Fitting a nanobody to a molybdopterin synthase sulfur carrier subunit

How do you hold on to a surface covered in charges? The site on our target, the sulfur carrier subunit of molybdopterin synthase from a Terrabacteria-group bacterium, mixes acidic and basic side chains with prolines and small hydrophobic residues, spread over a helix, a strand and nearby loops. Water already serves those polar groups well, so a binder has to offer something in return for whatever it buries.

The target sequence: MASRILKAVITHEMRPHRPMKIAIKLFAGLRDRAGTGDLSVELPEGATVRDAIEAAQHNAPKKWAAPTSLMAAVNNEYVEFTDTVADGDELALIPPVSGG

The starting binder, a 126-residue nanobody: QVQLQESGGGLVAAGGSLRLSCAASGNISNIFWMGWYRQAPGKERELVASITSEGRTKYADSVKGRFTISRDNAKNTVYLAMASLKPEDTAVYYCAAYKYLDGGVISPGIRGEYYWGQGTQVTVSS

Predicted starting complex, target first:
């Protein structure tokens, strides 16, 4: 077991994988529910915007549920939830317009 | 600590099918994500397919429509059903899990780490 794991680590293509770090910015009601406007999330390789949202929900109070019309921006550009994120990205979660 | 046990690799003719399995054991709480990587001779390891604990899946473009990842939460096992196999699918396939670490009084935030299987060879003959 250990020797096969060591072999995988030795190959150049088995570079140690570090999690990506994503800064999530929460606004309006999301900020209020989370108790902060900022979250740091570590994500596995290939993670998407949706993965980032789910990770934040996994580690947040249960009342923190993503609205069905939530919008996202990465580095100040609107993105689809299926778009990937990269290490160091800033992900803004923009809640739906409050109807008053 | 998480242990990953892979099975299902082997030799198969082009156009054929295989099903890989990966059973997770040990401290399996808070596993957010499980997936399959592969490394072909002379190439970098690439993510092939992943599935989150809530069941959402992702696929590399090269395998979309041919591979299906699924998860049996009761058995803590993920499967990779591979169909319409091509010689370029030949690789060592590695199971991986990404587990969130509990936050803590010292380092608040959402952190995690990878766990890896030992790999299973898939060889597709032309």
């Amino acid at each position: 077991m250990a020797s096969r794991i060591l072999k995988a680590v030795i190959t150049h293509e088995m570079r140690p994988h570090r999690p990506m770090k994503i800064a999530i910015k929460l606004f309006a009601g999301l900020r209020d529910r989370a108790g902060t406007g900022d979250l740091s999330v570590e994500l596995p390789e290939g993670a998407t915007v949706r993965d980032a949202i789910e990770a934040a929900q996994h580690n947040a109070p249960k009342k923190w549920a993503a609205p069905t019309s939530l919008m996202a921006a990465v580095n100040n550009e609107y993105v689809e939830f299926t778009d990937t994120v990269a290490d160091g990205d800033e992900l803004a979660l923009i809640p739906p317009v409050s109807g008053g | 600590q998480v242990q990953l046990q892979e099975s299902g690799g082997g030799l198969v003719a082009a156009g054929g099918s295989l099903r890989l399995s990966c059973a997770a054991s040990g401290n399996i709480s808070n596993i957010f994500w499980m997936g399959w990587y592969r490394q072909a001779p002379g190439k970098e390891r690439e993510l092939v397919a992943s599935i989150t604990s809530e069941g959402r899946t992702k696929y590399a473009d090269s395998v979309k429509g041919r591979f299906t990842i699924s998860r049996d939460n009761a058995k803590n096992t993920v499967y990779l059903a591979m169909a319409s196999l091509k010689p370029e699918d030949t690789a060592v396939y590695y199971c991986a899990a990404y587990k969130y670490l509990d936050g803590g009084v010292i380092s608040p935030g959402i952190r995690g780490e990878y766990y890896w299987g030992q790999g299973t060879q898939v060889t597709v003959s032309s």

Residues are numbered sequentially along each chain, with no antibody numbering scheme. Every structure and outcome here is computed rather than measured, and real binding may differ. Each mutant is made from, and compared with, the best design so far, which we call the incumbent. All swaps are in the binder.

Mutant 1. Compared with the incumbent, the binder carrying G112L shows a large predicted loss of affinity. Gly112, in CDR3, hydrogen bonds through its backbone to the target's Glu42, and with leucine there the model cannot place the binder reliably. Glycine fits tight spaces and allows unusual backbone angles, so leucine probably either crowds the target or distorts the loop.

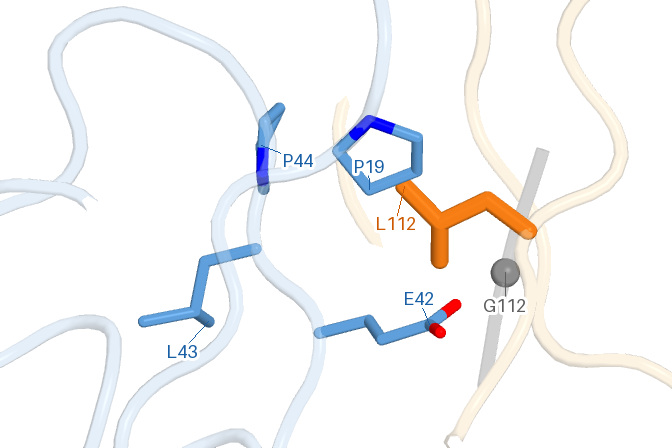
G112L laid onto the earlier pose near target Pro19, Glu42, Leu43 and Pro44, with the old side chain in gray, the new one in orange and target residues in blue. In every panel, a dashed line is a polar contact in that particular model; a bond that most other predictions lack is treated as absent in the text.

Mutant 2. With F32W, R56L, G109T and Y114D, the binder is predicted to grip the target far worse. In the incumbent, CDR1's Phe32 lies against target Pro44 and Asp51, and CDR2's Arg56 forms salt bridges with the target helix. In CDR3, Gly109 grazes target Ser40, while Tyr114 covers target His17, Pro19 and Pro44. No dependable complex emerges, and this mutant alone cannot tell us which swap is responsible.

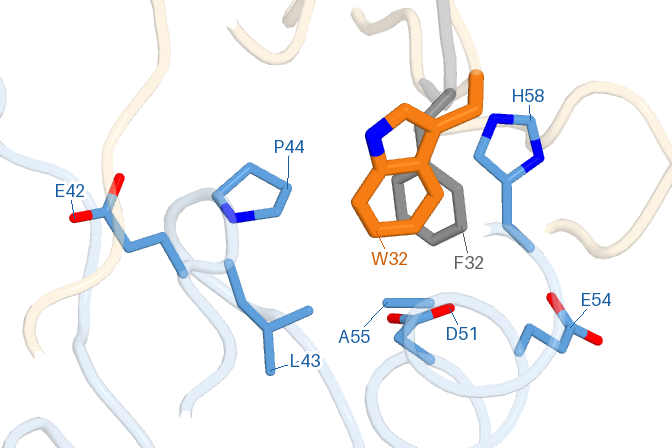
F32W superimposed on the earlier pose, among target residues including Pro44, Asp51, Glu54 and Ala55.

Mutant 3. R56L on its own gives a predicted loss in affinity. The binder's Arg56 pairs with target Asp51 and Glu54, although it also lies against the like-charged target Arg50. Leucine removes both attraction and repulsion, and the binding mode becomes uncertain. The salt bridges seem to be worth more than the repulsion costs.

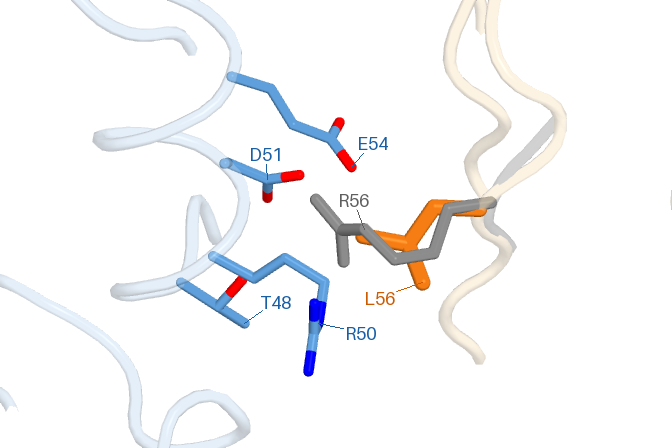
R56L overlaid on the earlier pose, beside target Thr48, Arg50, Asp51 and Glu54.

Mutant 4. If the binder acquires R56S, the complex is expected to be less stable. Serine is polar, which should suit this charged patch, but it is short and neutral and cannot replace arginine's ion pairs with target Asp51 and Glu54. Again the model settles on no clear arrangement.

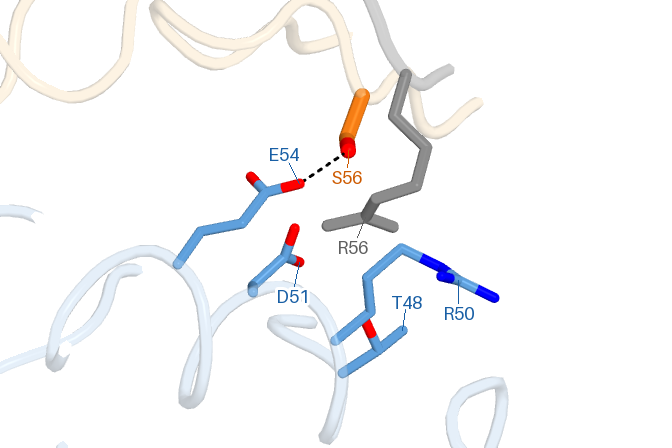
R56S with target Thr48, Arg50, Asp51 and Glu54.

Mutant 5. Against the incumbent, R111P brings a steep drop in predicted affinity. Arg111 rests against target Glu42 and sits between binder residues 110 and 112, both of which hydrogen bond to the target strand through their backbones. The mutant has no trustworthy placement. Proline removes a positive side chain and constrains the backbone, which plausibly spoils the pairing on either side.

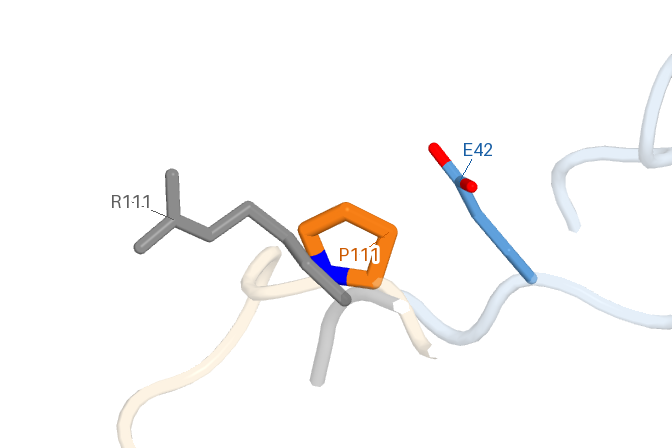
R111P next to target Glu42.

Mutant 6. With R56Y, the modelled grip on the target weakens. Tyrosine offers reach and a hydroxyl but no charge to match target Asp51 and Glu54, and the docking is again unresolved. Three quite different neutral residues now fall short, suggesting that arginine's charge helps hold this particular design in place.

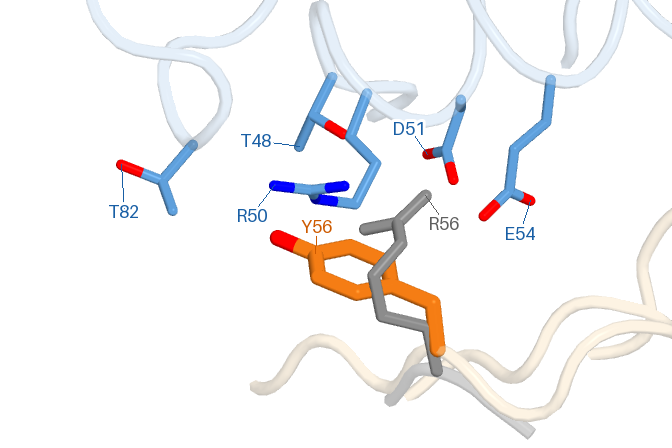
R56Y near target Thr48, Arg50, Asp51, Glu54 and Thr82.

Mutant 7. For Y114L, the prediction is a large loss in affinity. Tyr114 lies against target His17, Pro19 and Pro44 and hydrogen bonds to the backbone of target Glu45. With leucine, the model finds no convincing fit. Hydrophobicity alone appears insufficient, perhaps because leucine has neither a flat face for those rings nor a hydroxyl for the backbone.

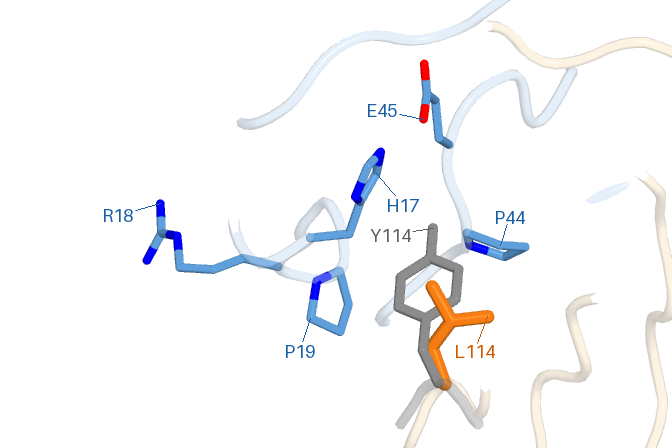
Y114L placed on the earlier pose, with target His17, Arg18, Pro19, Pro44 and Glu45.

Mutant 8. Give the binder Y100F and the complex is predicted to be more stable. CDR3's Tyr100 touches Ala55 and His58 on the target helix, whereas Phe100 touches only Ala55. The binder also shifts, bringing its framework Trp116 against target Met14. The hydroxyl had no hydrogen bond to the target, so dropping it may save the cost of stripping away its water, though the shift could matter as much. Y100F is carried forward in the new incumbent.

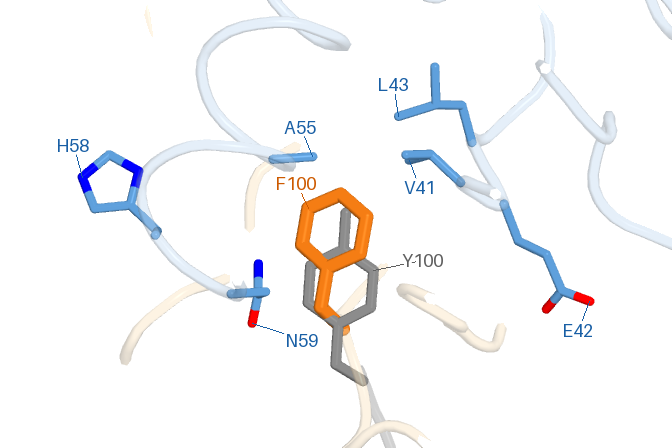
Y100F among target Val41, Leu43, Ala55, His58 and Asn59.

Mutant 9. Relative to the new incumbent, the binder carrying F100D shows a large loss of computed affinity. Phe100 sits against the methyl group of target Ala55, and with aspartate the model no longer knows where to put the binder. A small, charged carboxylate is probably a poor substitute for a ring on this nonpolar spot.

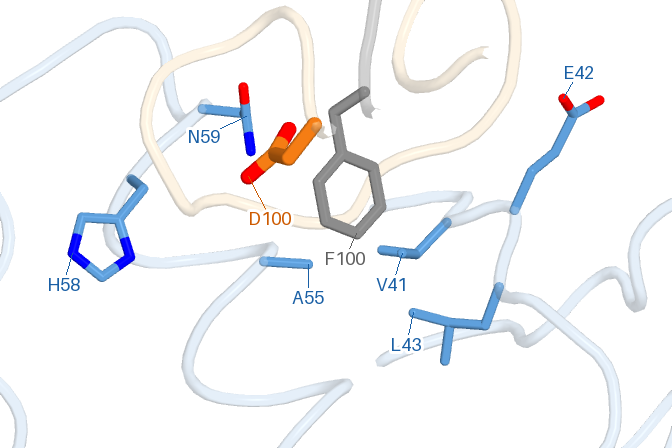
F100D laid onto the earlier pose, near target Val41, Ala55, His58 and Asn59.

Mutant 10. With W33F, I110V, R111Y and G112F, the binder is expected to hold the target much less well. CDR1's Trp33 touches target Pro44, while the other three positions run along the target strand around Ser40 to Glu42. No reliable structure of the complex results. A bulky residue at 112 is a suspect, given G112L, but the four effects cannot be separated.

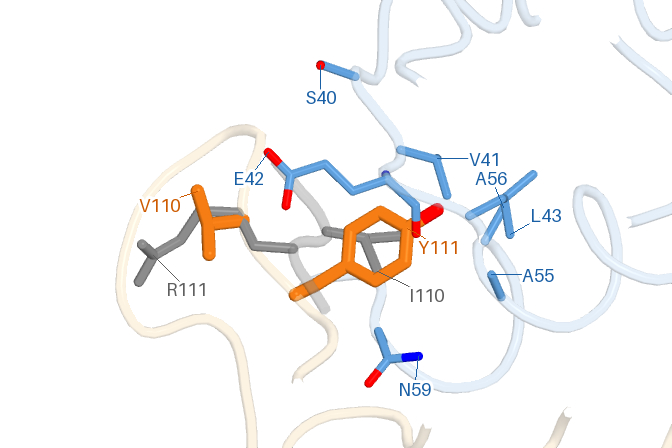
I110V and R111Y superimposed on the earlier pose, alongside target Ser40, Val41, Glu42 and Asn59.

Mutant 11. I110A comes out with a loss in predicted affinity. Alanine keeps the backbone hydrogen bonds to target Ser40 and Glu42 and still touches target Val41 and Asn59, but it gives up isoleucine's contacts with target Leu39 and Ala56. New contacts from binder Phe32 to target Leu43 and binder Tyr114 to target Arg18 do not make up for it. A lone methyl group probably underfills the space between strand and helix.

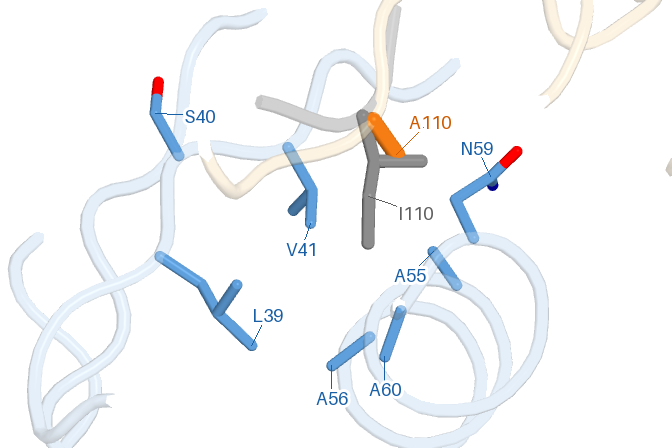
I110A with target Leu39, Ser40, Val41, Ala56 and Asn59.

Mutant 12. Once the binder acquires Y98F, the modelled complex is more stable. CDR3's Tyr98 nestles against target Pro19, Glu42, Leu43 and Pro44, and hydrogen bonds to the Glu42 backbone. Phe98 keeps all four neighbors and loses the hydrogen bond. The contacts alone don't explain the gain, but that bond may not have repaid the cost of burying a hydroxyl. Y98F joins Y100F in the incumbent.

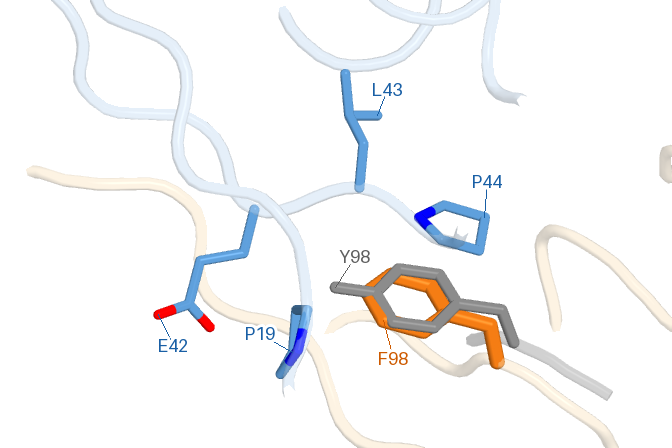
Y98F against target Pro19, Glu42, Leu43 and Pro44.

Mutant 13. Compared with the incumbent, the binder carrying R56S, K58T, P108V and I110V shows a predicted gain in affinity. In CDR2, Ser56 gives up the salt bridges but hydrogen bonds to target Glu54 and still touches target Arg50. Thr58 meets target Thr48, where Lys58 met target Gly46. In CDR3, Pro108 only brushed target Leu39 and Ser40, and Val108 makes no lasting contact. Val110 keeps the backbone pairing and the contacts with target Val41 and Asn59. The whole binder shifts: its Phe32 moves from target Pro44 and Asp51 to Glu54 and Ala55, and its Tyr37 trades a hydrogen bond to target His17 for one to the Glu45 backbone. R56S was a setback alone in the starting design, so its effect seems to depend on its surroundings. No single swap can take the credit, and all four are carried forward.

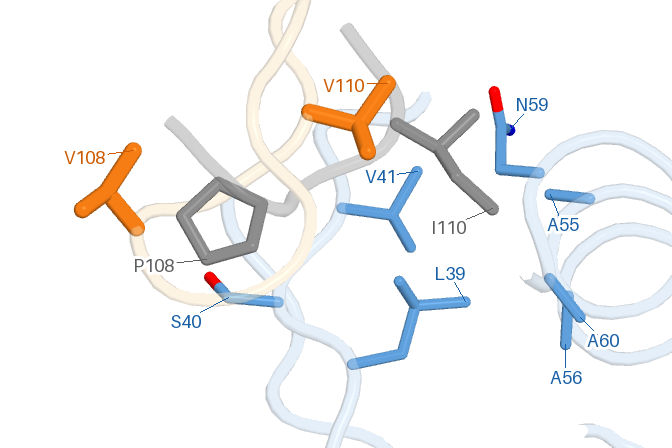
I110V and P108V near target Leu39, Ser40, Val41 and Asn59.

Mutant 14. With Y114D, the binder's predicted grip is far worse. The incumbent's Tyr114 touches target His17, Arg18, Pro19 and Pro44 and hydrogen bonds to the Glu45 backbone, and Asp114 sustains none of this. The binder's Ser56 also loses touch with target Arg50. Its framework Tyr37 and Arg45 pick up a packing contact and a salt bridge with target Glu45, but these do not compensate. As with leucine, the likely problem is the missing tyrosine ring and hydroxyl.

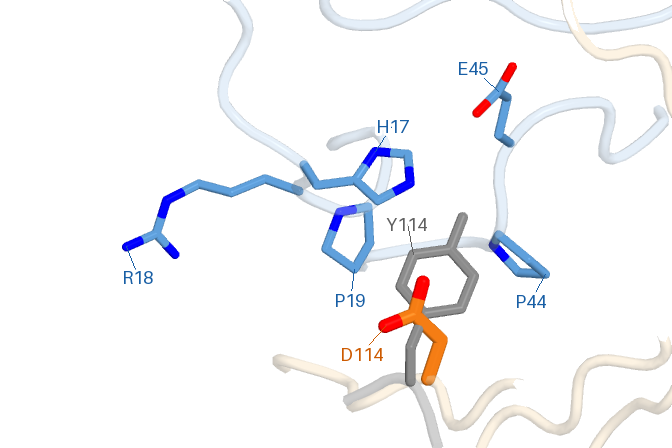
Y114D with target His17, Arg18, Pro19, Pro44 and Glu45.

Mutant 15. T57E leaves predicted affinity about the same. CDR2's Thr57 has only a glancing contact with target Arg50, and although glutamate might seem a natural partner for that arginine, Glu57 forms no persistent contact. The side chain probably stays in solvent. The incumbent keeps its threonine.

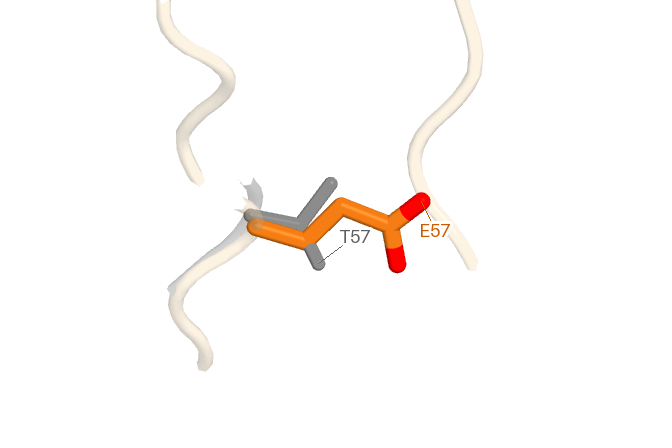
T57E, with no target residue close enough to be drawn.

Mutant 16. If the binder acquires T52D, T58S, F100I and G112S, the complex is expected to be far less stable. In the incumbent, CDR2's Thr52 hydrogen bonds to target Glu54 and Thr58 touches target Thr48. Phe100 by now reaches target Val41, Ala55, His58 and Asn59, and Gly112 still bonds to target Glu42. The mutant's position is uncertain. An aspartate beside a glutamate, a lost ring and a side chain at 112 are all plausible causes, but none is isolated.

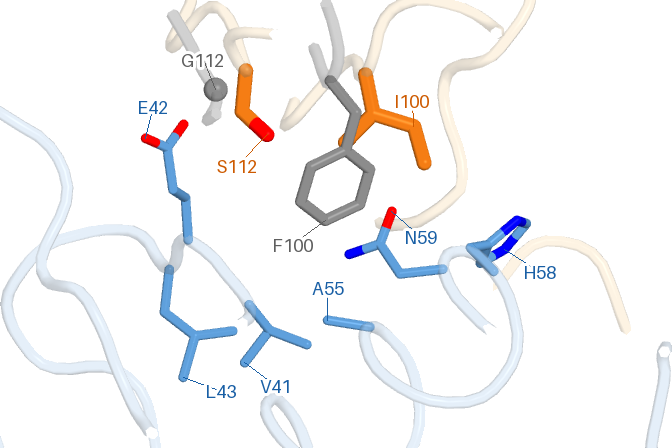
F100I and G112S overlaid on the earlier pose, with target Val41, Glu42, Ala55, His58 and Asn59.

The best design overall is mutant 13, which carries R56S, K58T, Y98F, Y100F, P108V and I110V. It is predicted to bind far better than the starting nanobody, and the model is confident about its interface.

Its sequence: QVQLQESGGGLVAAGGSLRLSCAASGNISNIFWMGWYRQAPGKERELVASITSEGSTTYADSVKGRFTISRDNAKNTVYLAMASLKPEDTAVYYCAAFKFLDGGVISVGVRGEYYWGQGTQVTVSS

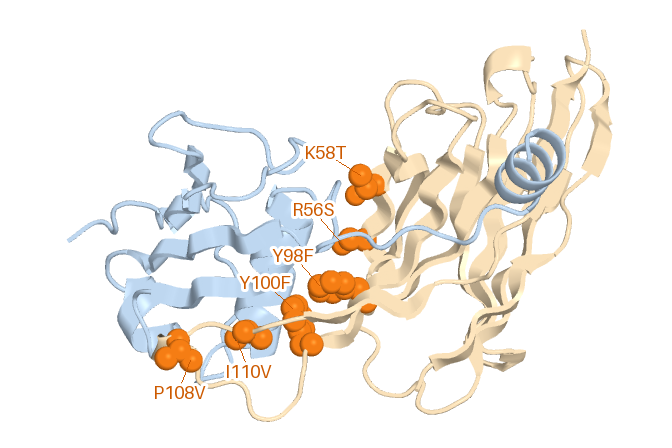
The whole final complex, with the target in pale blue, the binder in pale orange and the side chains that differ from the start as orange spheres.

So what does this target want? The predictions favor a CDR3 whose backbone pairs with target Ser40 and Glu42. That stretch does best with a branched hydrophobic residue at binder position 110, either isoleucine or, in the final combination, valine, followed by Arg111 and Gly112. Alanine at 110, proline at 111 and leucine at 112 are all disfavored, and no mutant that replaces Gly112 fares well.

Around that pairing, the predictions favor three aromatic side chains on the binder. Phe98 suits the patch around target Pro19, Leu43 and Pro44, and Phe100 suits the helix face at target Ala55, both doing better than tyrosine. Tyr114 is preferred over leucine or aspartate against the target's His17 to Pro19 loop and Pro44. Avoid trading the rings at 100 or 114 for a carboxylate.

At the charged patch around target Arg50, Asp51 and Glu54, the favored chemistry depends on context. The starting design prefers the salt bridges of Arg56, while the final one uses the small hydroxyl side chains of binder Thr52, Ser56 and Thr58, with the first two hydrogen bonding to target Glu54. Avoid removing that arginine in isolation from the starting design, and expect little from a negative charge at position 57.